# Side-chain replacements in a minibinder against a SpoU-type methyltransferase domain

The target was a tRNA/rRNA methyltransferase SpoU type domain-containing protein from a Bacteroidota bacterium.

Target sequence: MCTTATSQGVVMVARMFEERACRGRVVALDGVTDPGNVGTIIRTAAWFGCTDLVLSDGCVDIYNPKVVRASAGALAALNIVRRASIAEFLDAHPHLQPVIAVAHDGVAPASIEPPENWCLVVGSEAHGVSAELLRRPAVNVTIPGLVSAVESLNAAVAASIILYALNAQT

Starting minibinder: MLLIIINAPDEDGIPIVVVARVVDGEVTVLSEEPDETSAYIKDGKVYINVRDWEYIVDIDTEEVSDRRR

Here is the predicted structure of the unmutated complex.
Amino acid sequence: MCTTATSQGVVMVARMFEERACRGRVVALDGVTDPGNVGTIIRTAAWFGCTDLVLSDGCVDIYNPKVVRASAGALAALNIVRRASIAEFLDAHPHLQPVIAVAHDGVAPASIEPPENWCLVVGSEAHGVSAELLRRPAVNVTIPGLVSAVESLNAAVAASIILYALNAQT
Amino acid sequence: MLLIIINAPDEDGIPIVVVARVVDGEVTVLSEEPDETSAYIKDGKVYINVRDWEYIVDIDTEEVSDRRR
């Protein structure tokens, strides 16, 4: 990847493999609309060596300037599938263990035994992960809170904690 | 394949972002930038026009330059 400052801005050029197969460390965003959250999740996914990003039709446009800036250039590091059905994506990739971030009734991140191949699903802050996806077999993960005054974590923060847990075994 | 991301201010300081993909000698603009954005390939170079400016990327060397149109 190459970054060049020109007289009229910054240009990034990345050479990527054509026809790249899904490599088994996937983040799927189900209706995440906040550009800051999406950009942060992209950057964190790249930081932890995720290979693929899947976005449902309800997600903010990842090429929105705010998303691009918040991702800090990490956009080029991921194989990106836009306007996807996450359910159909999971059906096409049965080797991926679905891991779904949920507000309640999931296992703690520390109790995850990370498989070799997984797909982390992160839902919208307003509605969480869609009911269709919640009905599927998956490892549901809940980040435990210690105080009742906070109802939920920011989506990007939650994703980052779970990504750390999925990649903690080295 | 090349992914080209242009992040530039406009005259009013509002950011302009263009994302283009080059596969098999064809360039596609992936960002939904509305006006005055176009791209083409000629003689091993990608030309991406953004308003009053043209960005030029050599496909083999990945060298970048720009010029006023």

All structures and changes in binding described here were predicted by computation rather than measured.

## The sheet face over target Q8, V11 and V13

The first candidate combined V19P and Y55R, and was predicted to destabilize the complex. In the parent (the best design so far), V19 lay against target Y63, while Y55 contacted target Q8 and V11 and hydrogen-bonded to the Q8 backbone. The candidate could not be placed reliably. Proline suits strands poorly and arginine brings charge to a nonpolar contact, so either could have contributed.

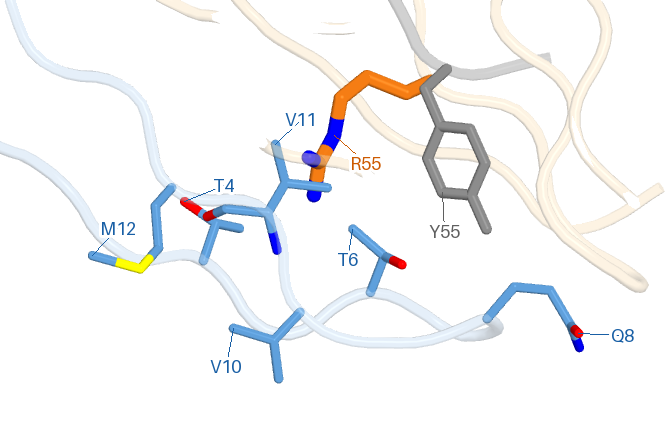
Y55R, superposed on the parent's pose near target T6, Q8 and V11, with the old side chain gray, the new one orange and target residues blue. The close-ups each come from a single predicted structure, whose polar contacts are dashed; some don't hold up in repeat predictions, and the text doesn't count them.

With L3F, I59K and V64Y, predicted affinity fell. The parent's L3 had touched target M16 and A76, V64 had touched target T4 and V11, and the I59 backbone had bonded to target R15. No dependable binding mode emerged, leaving crowding by the rings or repulsion between lysine and R15 as conjectures.

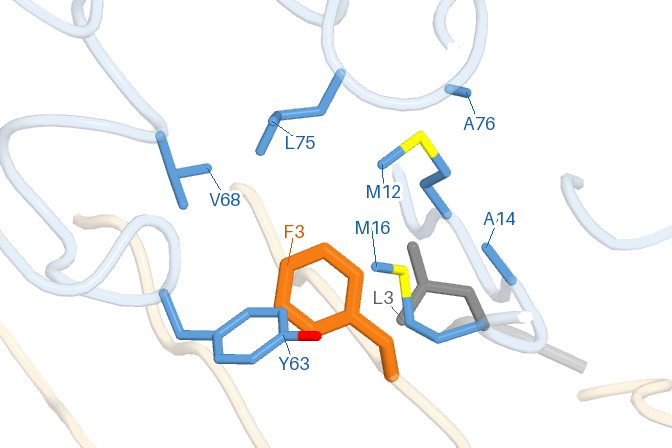
L3F among target A14, M16, Y63 and A76.

E62D left predicted affinity essentially unchanged. The shorter acid preserved both the contact with target V13 and the salt bridge to target R15.

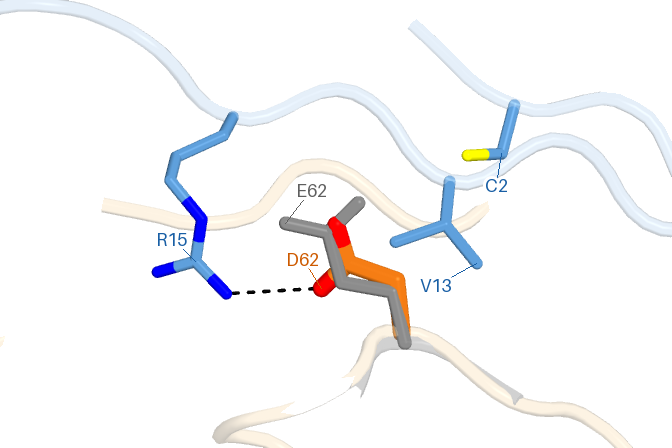
E62D beside target V13 and R15.

Together, L2K, I4L and Y55R were predicted to destabilize the complex. Binder L2 had rested against target R15, and I4 had only grazed target V11, M12 and V13. The candidate's placement was too uncertain to show what became of these contacts or those of Y55.

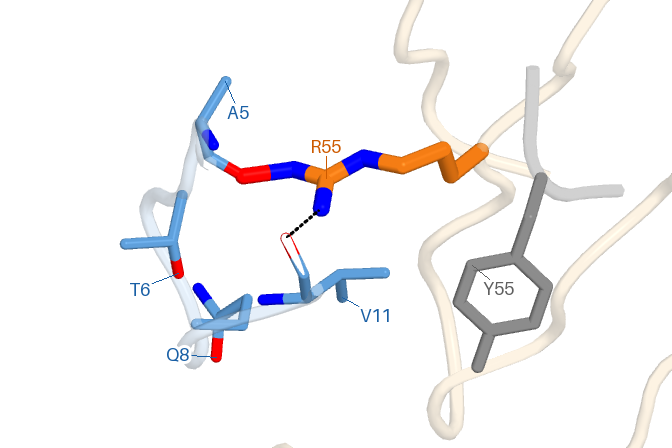
Y55R near target T6, Q8 and V11.

## The target's Y63–R69 surface

P15N had no appreciable effect on predicted stability. The binder's proline had leaned on target R69, whereas asparagine reached it through a backbone hydrogen bond, apparently an even exchange. Binder S31 also lost touch with target Y63.

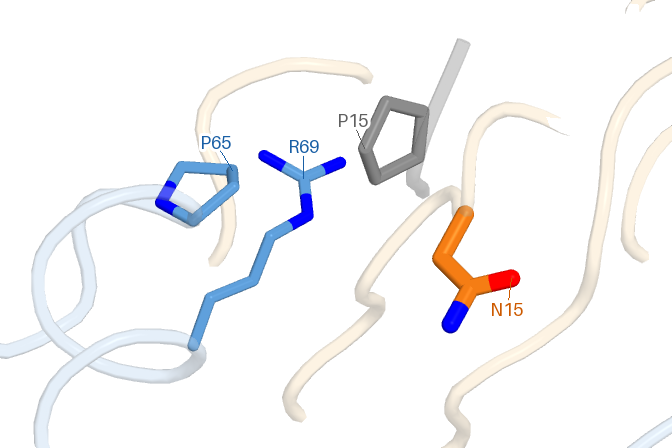
P15N beside target P65 and R69.

Predicted affinity also held level with V19L. Leucine met target Y63 as valine had, and small shifts elsewhere, including a new contact between binder I5 and target V68, brought no net benefit.

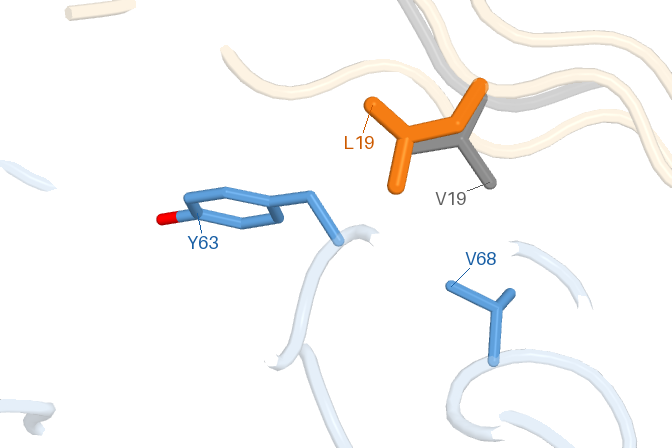
V19L near target Y63 and V68, with the parent superposed on the new pose.

## The target's Q8–R15 stretch

Y55R alone lowered predicted affinity. No credible pose remained once the tyrosine against target Q8 and V11 was gone. This replacement could therefore have sufficed to explain both earlier losses that included it, probably because a charged side chain is a poor cover for V11.

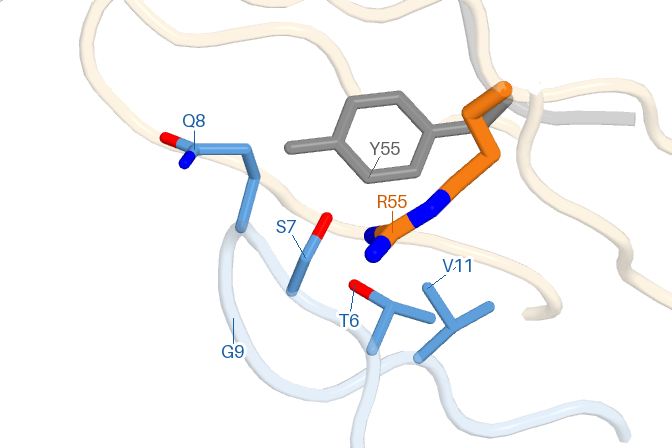
Y55R, superposed on the parent's pose near target S7, Q8 and V11.

Pairing L2Y with Y55V was predicted to be roughly neutral. Binder V55 gave up the interactions with target Q8 but stayed against V11. Binder Y2 kept leucine's contact with target R15, hydrogen-bonded to it and reached target V13, although the bond from binder I59 to R15 disappeared. A small nonpolar residue thus seemed acceptable at position 55, unless Y2 was compensating.

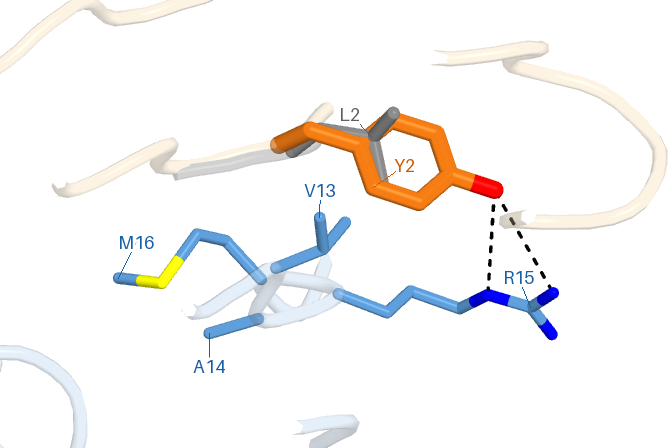
L2Y beside target V13 and R15.

D60N made little difference to predicted affinity. Both versions of this loop residue only brushed target R15, so the charge probably contributed little.

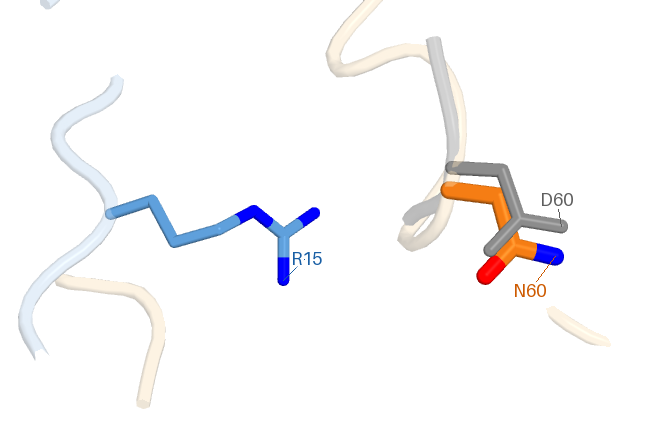
D60N near target R15.

W53Y neither stabilized nor destabilized the modelled complex. Tyrosine kept tryptophan's contact with target Q8 and added a hydrogen bond to it. Binder R21 also approached the like-charged target R82, which may have offset any gain.

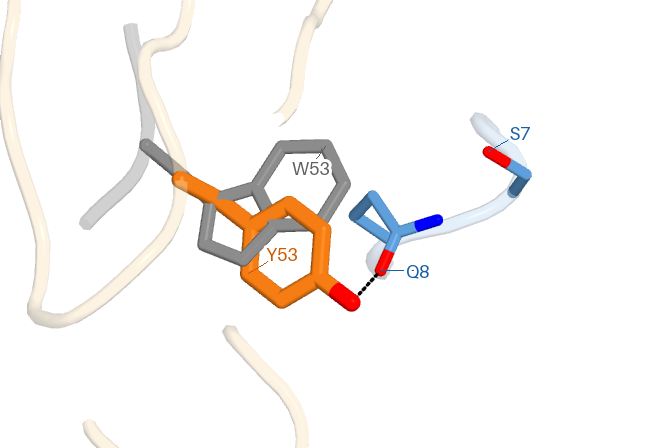
W53Y beside target S7 and Q8.

With V23A and E62V, predicted affinity stayed about the same. Binder position 23 had no persistent contact in either form. Valine at 62 gave up the salt bridge to target R15 but kept V13 and reached C2, suggesting that nonpolar contact could stand in for the charge pair.

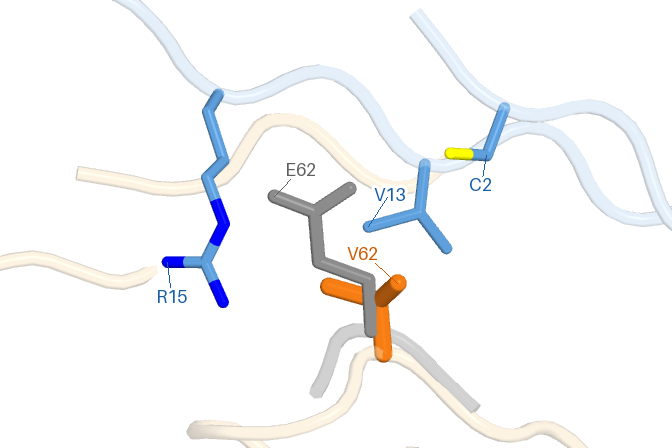
E62V among target C2, V13 and R15.

## The edge strand and the surface around target Y63

N7Q, S31W and E62Q together left predicted stability much as it was. Binder Q7 retained the backbone bond to target V10 and added side-chain contact. W31 spread beyond serine's partner, target Y63, to D61, N64 and P65. Meanwhile Q62 kept target V13 without the salt bridge, and binder Y55 lost its bond to target Q8, so gains and losses may have cancelled.

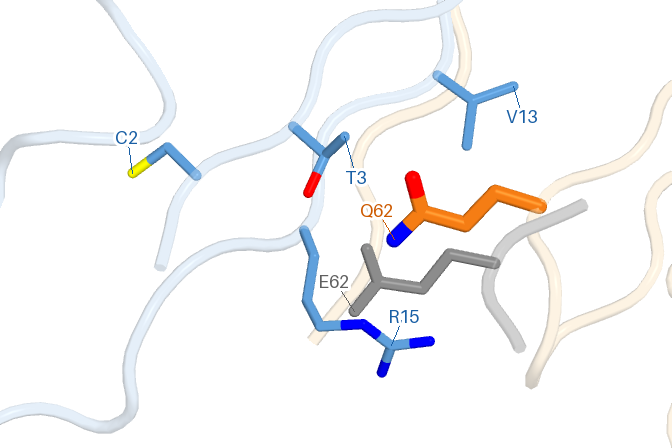
E62Q beside target V13 and R15.

Predicted affinity dropped for the candidate carrying I5V, L30I and Y55H. In the parent, I5 paired with the target M12 backbone, and L30 touched target Y63 and made a backbone bond to R82. The new complex was not resolved with any certainty. Polar histidine against target V11 was a plausible cause, but was not tested alone.

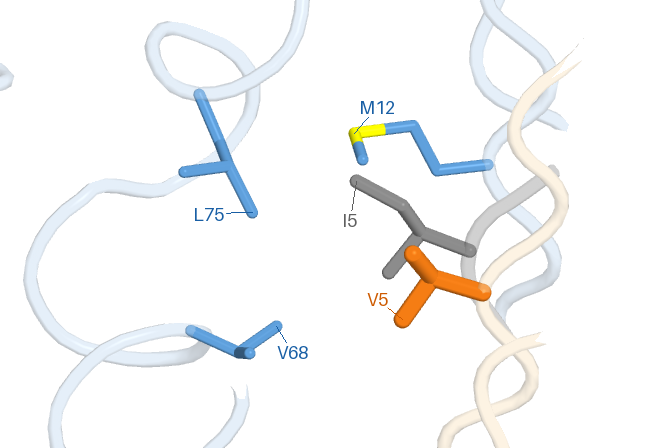
I5V near target M12, V68 and L75.

M1W with R21Q was predicted to stabilize the complex by a large margin, and this candidate became the parent. Binder W1 kept methionine's backbone pairing and side-chain contact with target M16 and extended to Y63. Binder Q21 also reached Y63, whereas arginine had had no lasting partner. Binder L3 joined them as L30 and S31 withdrew. Better coverage of Y63 or removal of a positive charge near target R82 may have helped, but neither replacement was isolated.

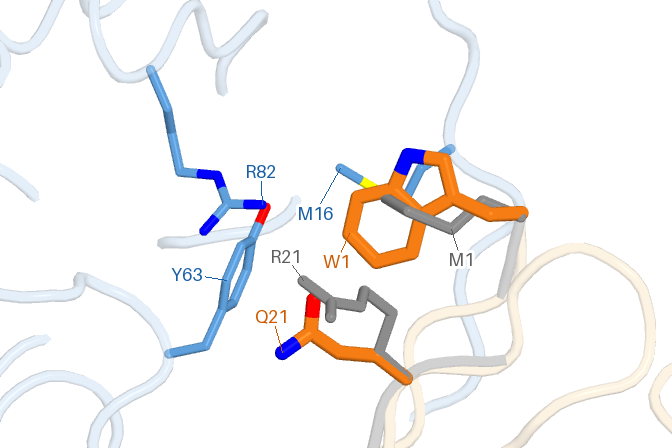
M1W and R21Q near target M16, Y63 and R82, with the earlier binder superposed on the new pose.

## The target's T6–M12 segment and nearby helices

Predicted affinity fell with D66H. Histidine still touched target T6 and Q8 but lacked aspartate's hydrogen bonds to T6 and S7, whose hydroxyl groups probably suit a compact carboxylate better. Binder W1 and Q21 also lost contact with target Y63.

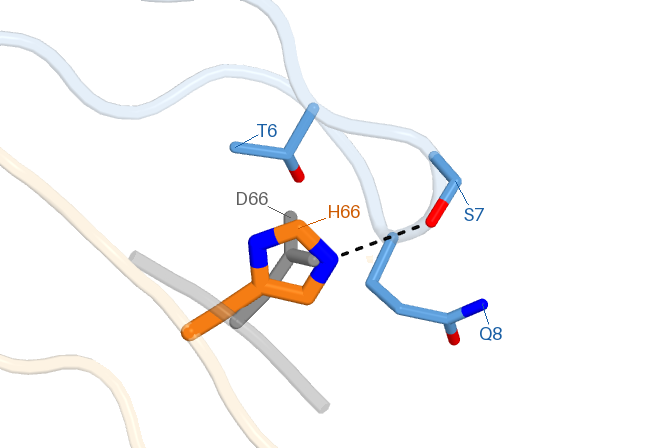
D66H beside target T6, S7 and Q8.

N7D with V64A produced no clear change in predicted affinity. Binder D7 kept the backbone bond to target V10 and, like binder D10, formed a salt bridge with target R69. Binder A64 still touched target T4 and V11. The new charge pairs may have been offset by the smaller side chain or by binder W1 and L3 leaving target Y63.

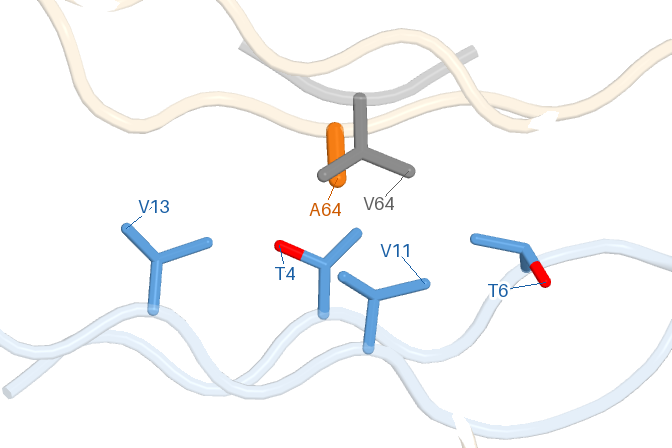
V64A near target T4 and V11.

N7F raised predicted affinity and was carried forward. Asparagine had contributed only the backbone bond to target V10. Phenylalanine preserved it and settled against target V10, M12, V68 and G73, a nonpolar patch that probably suited the ring better than the polar residues tried here. The gain came even though binder W1 and L3 lost contact with target Y63.

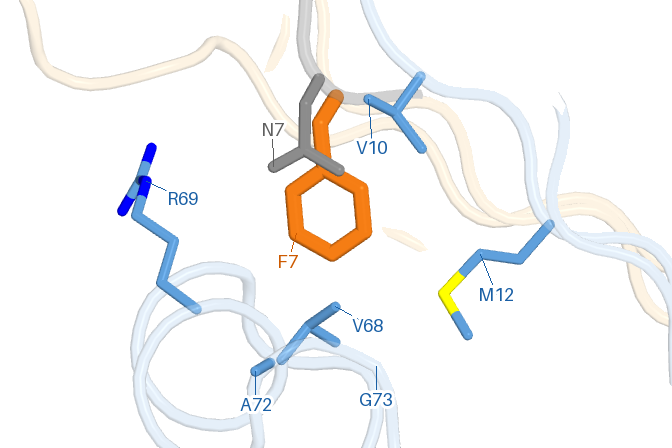
N7F among target V10, M12, V68 and G73.

I5M, P15I and L30R were jointly predicted to stabilize the complex, and all were retained. Binder M5 kept its backbone pairing with target M12 and traded contact with L75 for M12, V68 and G73. Binder I15 preserved a backbone bond to target R69. Binder R30 stayed on target Y63, reached P65 and formed a salt bridge with D61, while W1 and L3 returned to Y63. Flexible nonpolar contact and the new charge pair were both plausible contributors, though their shares were unknown.

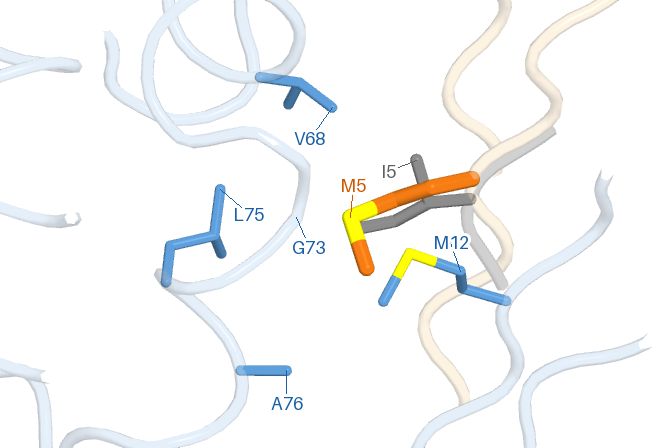
I5M among target M12, V68, G73 and L75.

## The interface as a whole

The best design carried M1W, I5M, N7F, P15I, R21Q and L30R. Its interface was modelled with confidence, and its predicted affinity was far above that of the starting minibinder.

Final minibinder: WLLIMIFAPDEDGIIIVVVAQVVDGEVTVRSEEPDETSAYIKDGKVYINVRDWEYIVDIDTEEVSDRRR

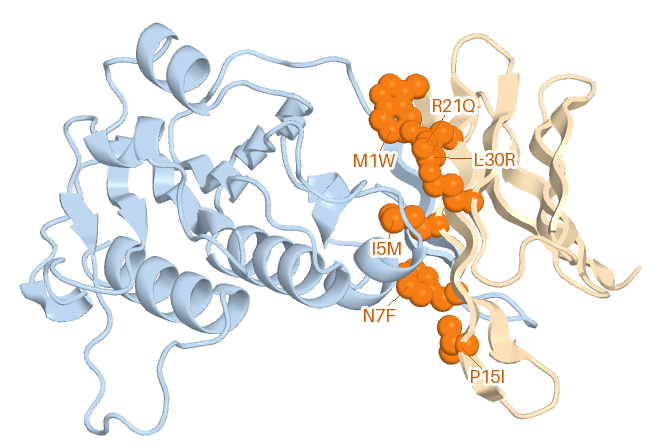
The final complex, with the target pale blue, the binder pale orange and side chains that differ from the start as orange spheres.

The predictions favored an edge strand in which binder positions 1, 3, 5 and 7 paired with the backbones of target M16, A14, M12 and V10 and carried sizeable nonpolar side chains. Phenylalanine at 7 was the only gain traced to a single replacement. Around target Y63, the favored combination was tryptophan at 1, glutamine at 21 and arginine at 30, the last opposite target D61, with valines at 17 and 19 covering target P65 and V68.

On the other side of the strand, the predictions favored tyrosine, or possibly a smaller nonpolar residue, at binder position 55 over target V11, and aspartate at 66 beside target T6 and S7. Arginine at 55 and histidine at 66 were the clearest things to avoid, while proline at 19 and histidine at 55 were suspect only as parts of combinations. Binder positions 53, 60 and 62 tolerated the changes tried, and added hydrogen bonds or salt bridges did not reliably raise predicted affinity.